Biochemist: What surface does this 66-residue minibinder cover on its target, a bacterial MarR-family transcriptional regulator?

The target is MKKLDSIAKYISIAYRAQASLLNDKLADYDIGRGQYPFLIALYHQDEICQQDLCKIYDIDKAAAGRAVKKLEDKGFIKRKRDSEDKRCYLLYLTEKSKKFKPVFMDILYSIEEEIKKGLSQDEVEIFMKLIKKICYNLGFEDEFIEGE

The starting binder is MKKRKLTKKQKKRGKEILKILKKLNKKGKISPETFRFYKWIAKQGLDPSEVRQIAIALLISLLMKS

Predicted starting complex, target first:
């Protein structure tokens, strides 16, 4: 019987391995698995309602409250009640989280460099083309999958 | 490529996200990049566990481009 390797197997391994590496590196800065998604979202759009993020990401309200409180207690974010909607808490980056952003980006770049280890520039370019095509074959629109 | 069929639950979720996006856009409290990103999420019909994982990966990619 012929030994078969599948693309799906290696996609699963690579995804889990790089996610585990990110979690390990962020743990050094006291940022947990449930916490960093809120920080990432705020780096893209500060001053956004906690309740809106929960609906967009389908996060349990209680779990979101715990994660946000932990980030607040650690000084990464602060919350203010929306004066126009008292049921909404606006989330803000603090100076600590703004200063952390370059550190976070360095972590992301180091993971990217680990992924690329031993690959030439040409091999990276070809791989990016191929993996993007696989994403399209699986039904994802190219608006945010196509690179420039 | 053929569009994926969306369940009633997935369609309802997409509409709910779009309502949030229109509200934020009307108030001027969302960047055009973030609006397009969350609109893309709304259109994919992803299951809850997939939404967070894919959105986080894409947000990371967007951060790394800047």
């Amino acid at each position: 019987m012929k030994k078969l390797d599948s693309i799906a197997k290696y996609i699963s391994i690579a995804y889990r391995a790089q996610a585990s590496l990110l979690n390990d590196k962020l743990a050094d800065y006291d940022i947990g698995r449930g916490q960093y998604p809120f920080l990432i979202a705020l780096y893209h759009q500060d001053e956004i309602c906690q309740q809106d993020l929960c609906k967009i990401y389908d996060i349990d309200k209680a779990a979101a409250g715990r994660a946000v409180k932990k980030l607040e207690d650690k000084g990464f974010i602060k919350r203010k009640r929306d004066s126009e909607d008292k049921r909404c808490y606006l989330l803000y980056l603090t100076e600590k989280s703004k200063k952390f952003k370059p550190v976070f980006m360095d972590i992301l770049y180091s993971i990217e460099e680990e992924i690329k280890k031993g690959l030439s520039q040409d091999e990276v370019e070809i791989f990016m083309k191929l993996i993007k095509k696989i994403c399209y074959n699986l039904g994802f629109e190219d608006e945010f999958i196509e690179g420039e | 490529m053929k569009k994926r069929k969306l369940t009633k639950k997935q369609k309802k979720r997409g509409k709910e996200i779009l309502k949030i996006l229109k509200k934020l856009n009307k108030k001027g409290k969302i960047s055009p990049e973030t609006f397009r990103f969350y609109k893309w999420i709304a259109k994919q019909g992803l299951d809850p566990s997939e939404v967070r994982q894919i959105a986080i990966a894409l947000l990371i990619s967007l951060l790394m481009k800047s």

Structural biologist: It covers a largely hydrophobic, helical surface around target P37, I40, Y57 and L108, with a charged edge at D52 and D58, and reaches the loop carrying F140 and F144. Every structure and binding outcome here is computed; nothing is measured. Each variant is compared with the parent, the best design so far.

Biochemist: Binder S31, in a loop, makes a backbone hydrogen bond to target Q45, and binder I56, in helix 3, touches target P37. What do you predict for S31G with I56V?

Structural biologist: Probably no change in engagement, so the parent stays. Glycine only grazes Q45, but binder I30 gains contact there. Valine still reaches P37, suggesting that a smaller hydrophobe suffices.

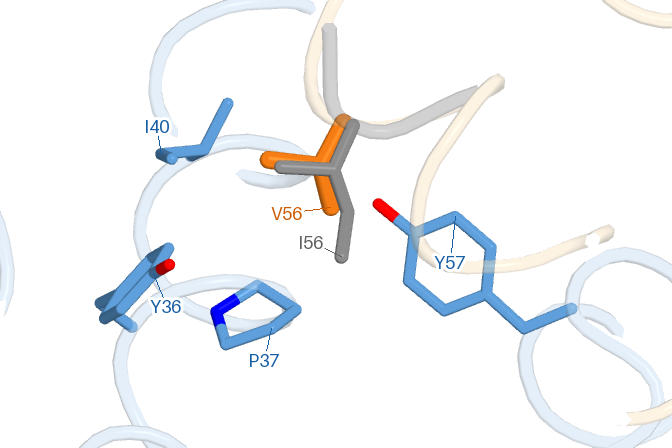
Binder I56V near target Y36, P37, I40 and Y57, with the old side chain gray, the new one orange and target residues blue. Dashes in these pictures mark polar contacts in a single prediction; the description keeps to bonds found in a majority of the models.

Biochemist: Binder L59 lies against target I40 and H44. Is L59S worse at binding than the parent?

Structural biologist: No, they are predicted to be comparable. Serine gives up that packing and hydrogen-bonds to target Y57, while binder Y38 loses its own bond to Y57. The gains and losses may cancel.

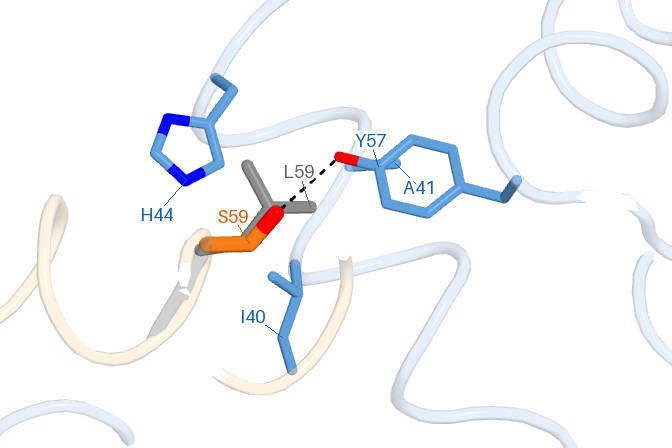
Binder L59S with target I40, A41, H44 and Y57.

Biochemist: Binder W40, in helix 2, contacts target F140 and F144, and binder L62 also meets F144. Is W40K with L62Y an improvement or a regression?

Structural biologist: Neither; it is modelled on par. Lysine keeps the F144 contact, presumably through its aliphatic stem, and tyrosine meets target H44 instead. This edge appears accommodating.

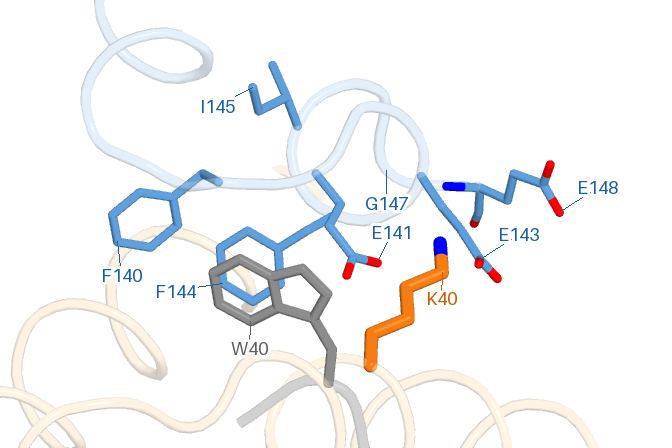
Binder W40K beside target F140, E141, E143 and F144.

Biochemist: Binder R4 brushes target L138, G139 and F140, while binder I20, in helix 1, rests against target D52, K55 and I56. Does R4K with I20N make a stronger binder?

Structural biologist: No, it is predicted to be weaker, and the complex cannot be placed reliably. I suspect asparagine, which is polar and a poor helix former, more than the conservative lysine, but the substitutions are not tested separately.

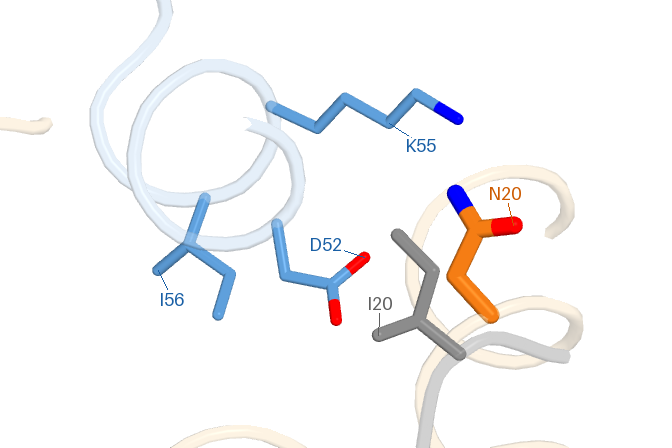
Binder I20N with target D52, K55 and I56.

Biochemist: Binder R36 forms a salt bridge with target E143 and touches F144. Would you call R36P stronger or weaker?

Structural biologist: Neither; computed binding is comparable. Proline keeps the F144 contact without the salt bridge, which therefore seems dispensable. Proline often disrupts helices, but it may be tolerated this early in helix 2.

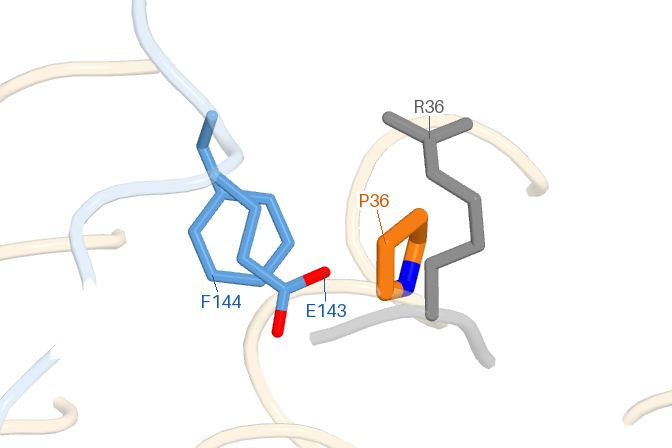
Binder R36P beside target E143 and F144.

Biochemist: Take binder W40 again, against target F140 and F144, and binder L62, against F144. Does binding rise with W40F and L62I?

Structural biologist: No, it stays flat in the prediction. Phenylalanine meets target E141 and F144, and isoleucine meets H44. Both remain hydrophobic, so this looks like an even exchange of packing.

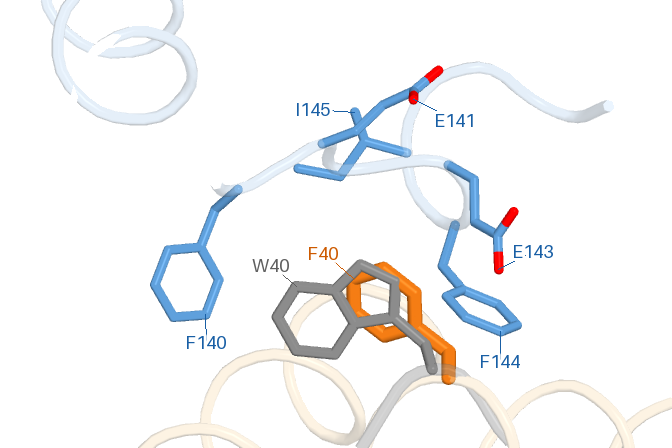
Binder W40F with target F140, E141, E143, F144 and I145.

Biochemist: Binder A55, in helix 3, sits against target Y57. What should A55E do to engagement?

Structural biologist: It is predicted to weaken it, and no dependable bound arrangement emerges. Alanine probably fits a tight spot against the ring, where glutamate would add bulk and bury a charge.

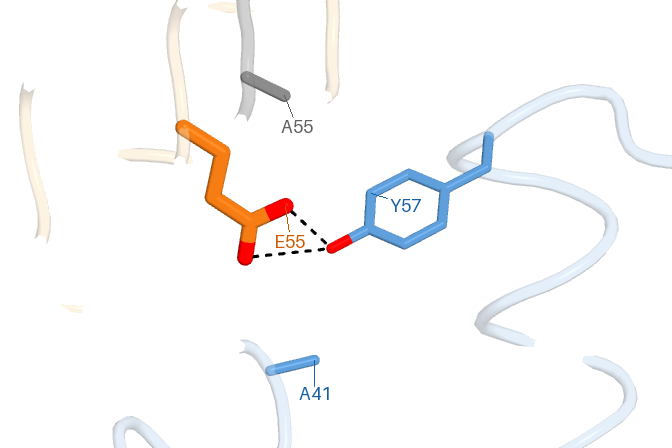
Binder A55E near target A41 and Y57.

Biochemist: Binder P48, at the start of helix 3, contacts target D58. Is P48H worse than the parent?

Structural biologist: No, they come out comparable in the models. H48 keeps that contact and adds hydrogen bonding with D58, while binder Q53 loses its bond to target Y15. Polar bonds here may gain little over bonds to water.

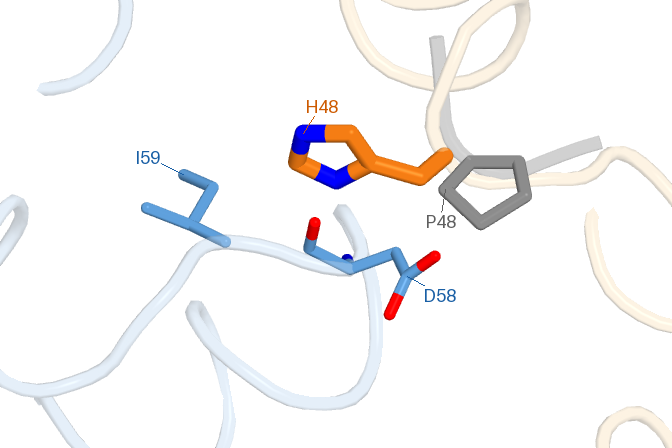
Binder P48H beside target D58 and I59.

Biochemist: Binder Q44 skims target G139 and F140, and binder I60 nestles against target I40 and L108. Is Q44N with I60Y an improvement or a regression?

Structural biologist: Neither, by prediction. Asparagine contacts F140 and hydrogen-bonds to the backbone of target E141. Tyrosine leaves the isoleucine's partners and only grazes target E112. One substitution could be offsetting the other.

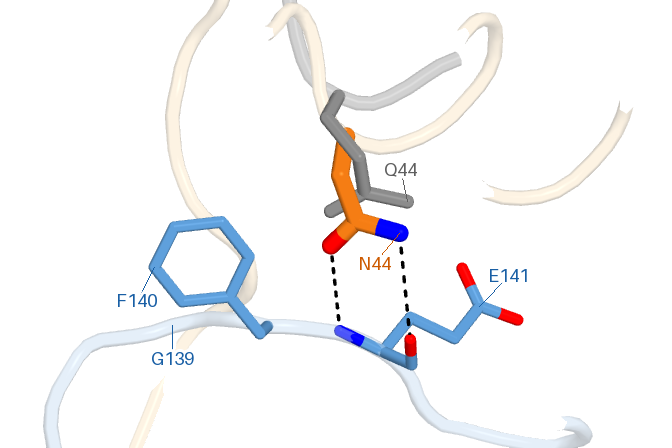
Binder Q44N with target G139, F140 and E141.

Biochemist: Binder R52 lies along target Y57 and I59 and hydrogen-bonds to the D58 backbone. Binder L59 touches target I40 and H44. Is R52Q with L59Q stronger?

Structural biologist: No, it is expected to be equivalent. Binder Q52 retains only target I59, while binder Q59 touches I40 and hydrogen-bonds to Y57, as serine does. Neither the arginine nor the leucine seems essential.

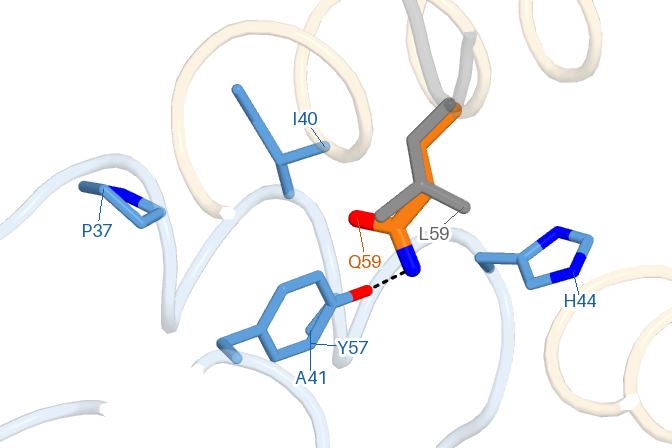
Binder L59Q with target P37, I40, A41, H44 and Y57.

Biochemist: Binder I17, in helix 1, meets target I56. Would I17V be stronger or weaker?

Structural biologist: Neither; predicted binding is much as before. Valine keeps the contact, so the lost carbon probably contributes little.

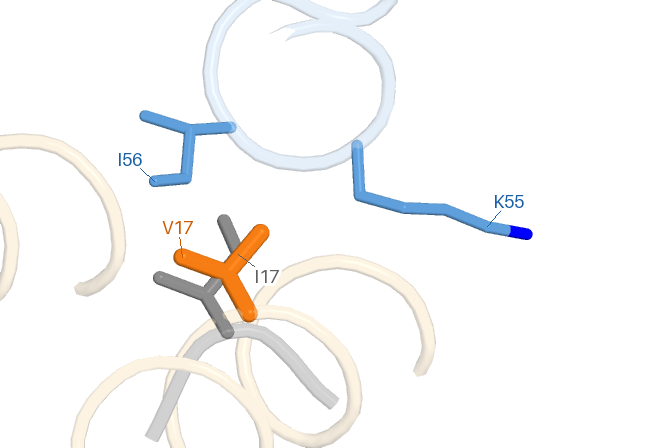
Binder I17V beside target K55 and I56.

Biochemist: Return to binder R52, with its contacts to target Y57 and I59 and its bond to the D58 backbone. Does binding rise after R52F?

Structural biologist: Yes, predicted binding rises sharply, and this variant becomes the parent. Phenylalanine loses the hydrogen bond but keeps Y57 and I59 and also reaches target P37 and F38. These residues form a hydrophobic pocket, which an aromatic ring likely fills better than charged arginine or polar glutamine.

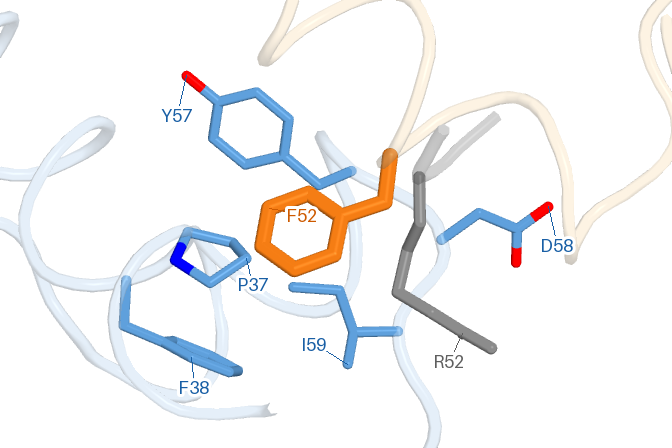
Binder R52F among target P37, F38, Y57, D58 and I59.

Biochemist: In this parent, binder I60 still contacts target I40 and L108. What do you expect from I60F?

Structural biologist: Probably weaker engagement, so it is not kept. The ring retains both partners and adds target L22, Y36 and F104, so the contacts alone do not explain the loss. Lodging a ring there may strain the fit, something the earlier tyrosine could avoid by lying outside this pocket.

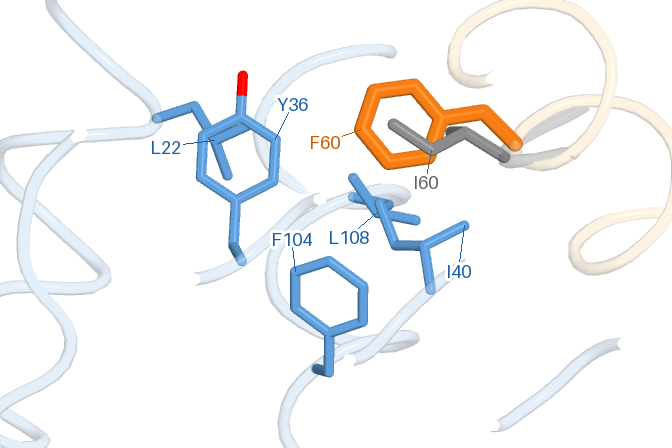
Binder I60F among target L22, Y36, I40, F104 and L108.

Biochemist: Binder P48 touches target D58, and binder K65 has no consistent partner. Is P48K with K65L worse?

Structural biologist: Yes, it is predicted to be worse. Lysine touches D58 without forming a salt bridge, and leucine only brushes target Y109. The contacts offer no clear cause, and since histidine is tolerated at binder position 48, losing proline is not an obvious explanation either.

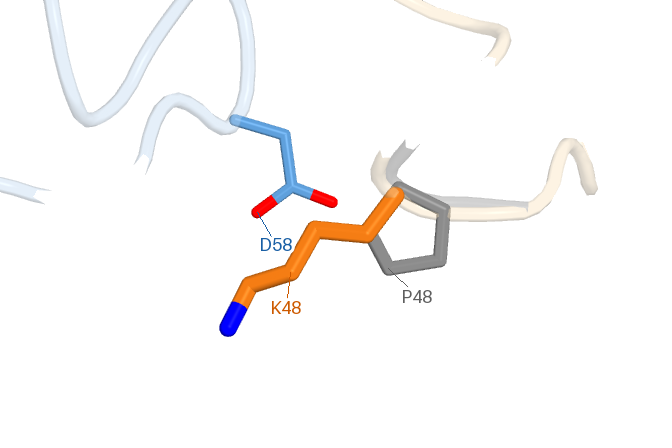
Binder P48K beside target D58.

Biochemist: Binder K23 forms a salt bridge with target D52, and binder I56 now contacts target P37 and I40. Is K23E with I56K an improvement or a regression?

Structural biologist: A predicted regression. Glutamate has no lasting contact and may be repelled by D52. Lysine lies against target Y36 and P37, bringing charge to a hydrophobic site that accepts valine. Either substitution could be responsible.

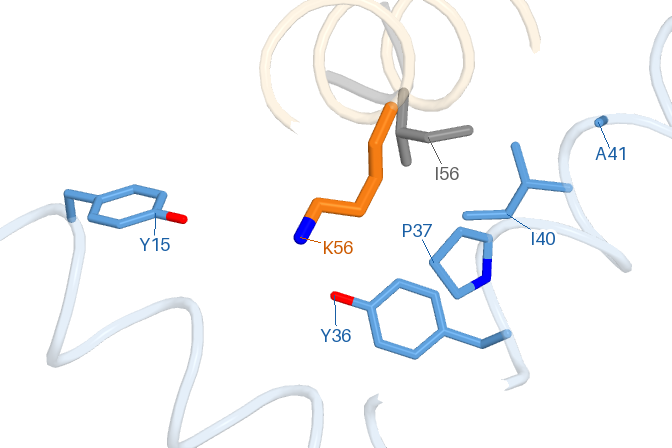
Binder I56K with target Y15, Y36, P37, I40 and A41.

Biochemist: Binder L24 makes only glancing contact with target D52. Is L24Y stronger than the parent?

Structural biologist: No, it is modelled as weaker. Tyrosine contacts target I48 and D52 and hydrogen-bonds to D52 and the C49 backbone. However, binder R13, in the same helix, loses its salt bridge with target D58, so the larger residue may shift helix 1.

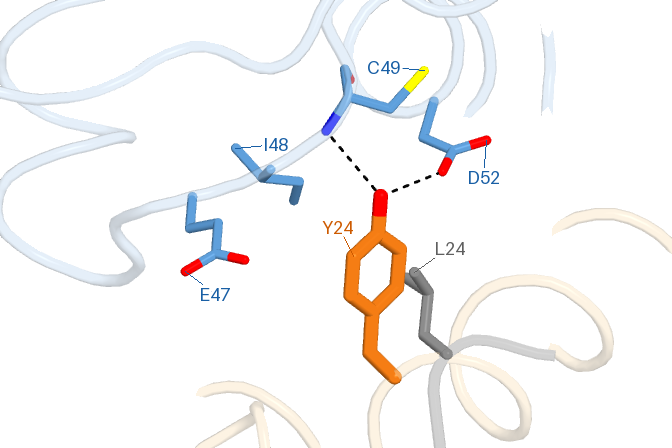
Binder L24Y with target E47, I48, C49 and D52.

Biochemist: Binder W40 contacts target F140 and F144. Binder M64 lies against target L108 and Y109, with a backbone hydrogen bond to Y109. Would W40F with M64L be stronger or weaker?

Structural biologist: Stronger, by prediction, and it becomes the parent. Both keep their contacts, with phenylalanine adding target E143 and leucine adding E112. Their shapes may fit more snugly. W40F leaves predicted binding flat when paired with L62I, which hints at leucine, but the parent differs and neither substitution is isolated.

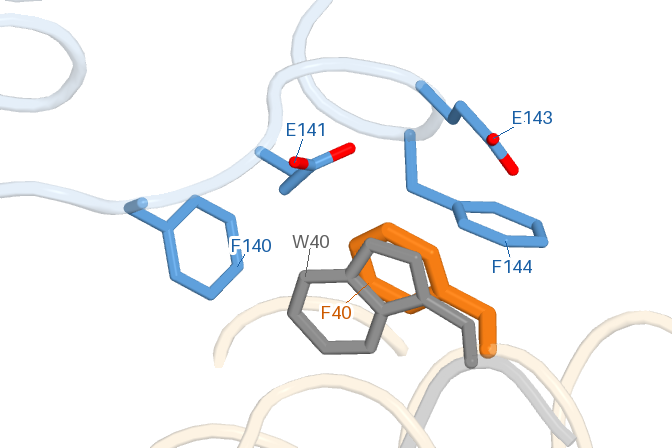
Binder W40F with target F140, E141, E143 and F144.

Biochemist: Which design is best overall?

Structural biologist: The one carrying W40F, R52F and M64L. It is predicted to bind far better than the start, with a confidently modelled interface.

Its sequence is MKKRKLTKKQKKRGKEILKILKKLNKKGKISPETFRFYKFIAKQGLDPSEVFQIAIALLISLLLKS

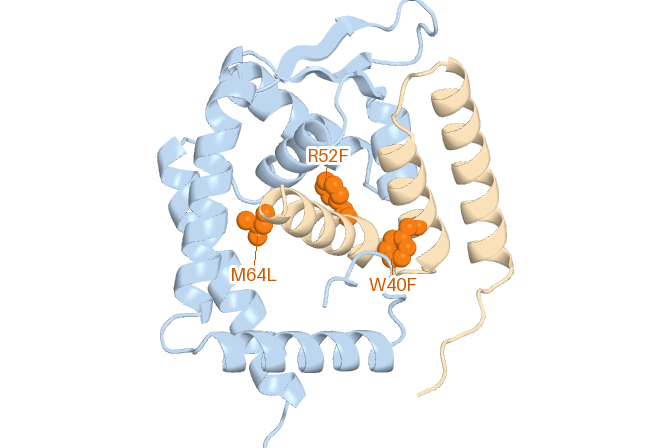
The final complex, with the target pale blue, the binder pale orange and side chains that differ from the start as orange spheres.

Biochemist: What does this target want from a binder?

Structural biologist: The predictions favor a hydrophobic face on binder helix 3. The clearest preference is phenylalanine at 52, in the pocket formed by target P37, F38, Y57 and I59. Around it, they favor alanine at 55 against target Y57, isoleucine or valine at 56 against P37, and isoleucine at 60 against I40 and L108. Binder L64, beside target Y109, and F40, against target F140 and F144, are favored as a pair. Binder helix 1 supplies aliphatic contacts from positions 17 and 20 to the target's D52 to I56 stretch.

Binder positions 36 and 62 look permissive, and 59 accepts serine or glutamine, which bond to target Y57. The predictions argue against glutamate at binder 55, phenylalanine at 60 and tyrosine at 24. Less certainly, because they come from paired substitutions, they also discourage asparagine at 20, glutamate at 23 and lysine at 56. Extra contacts or hydrogen bonds do not reliably improve predicted binding, so favor side chains that match each site in size and polarity.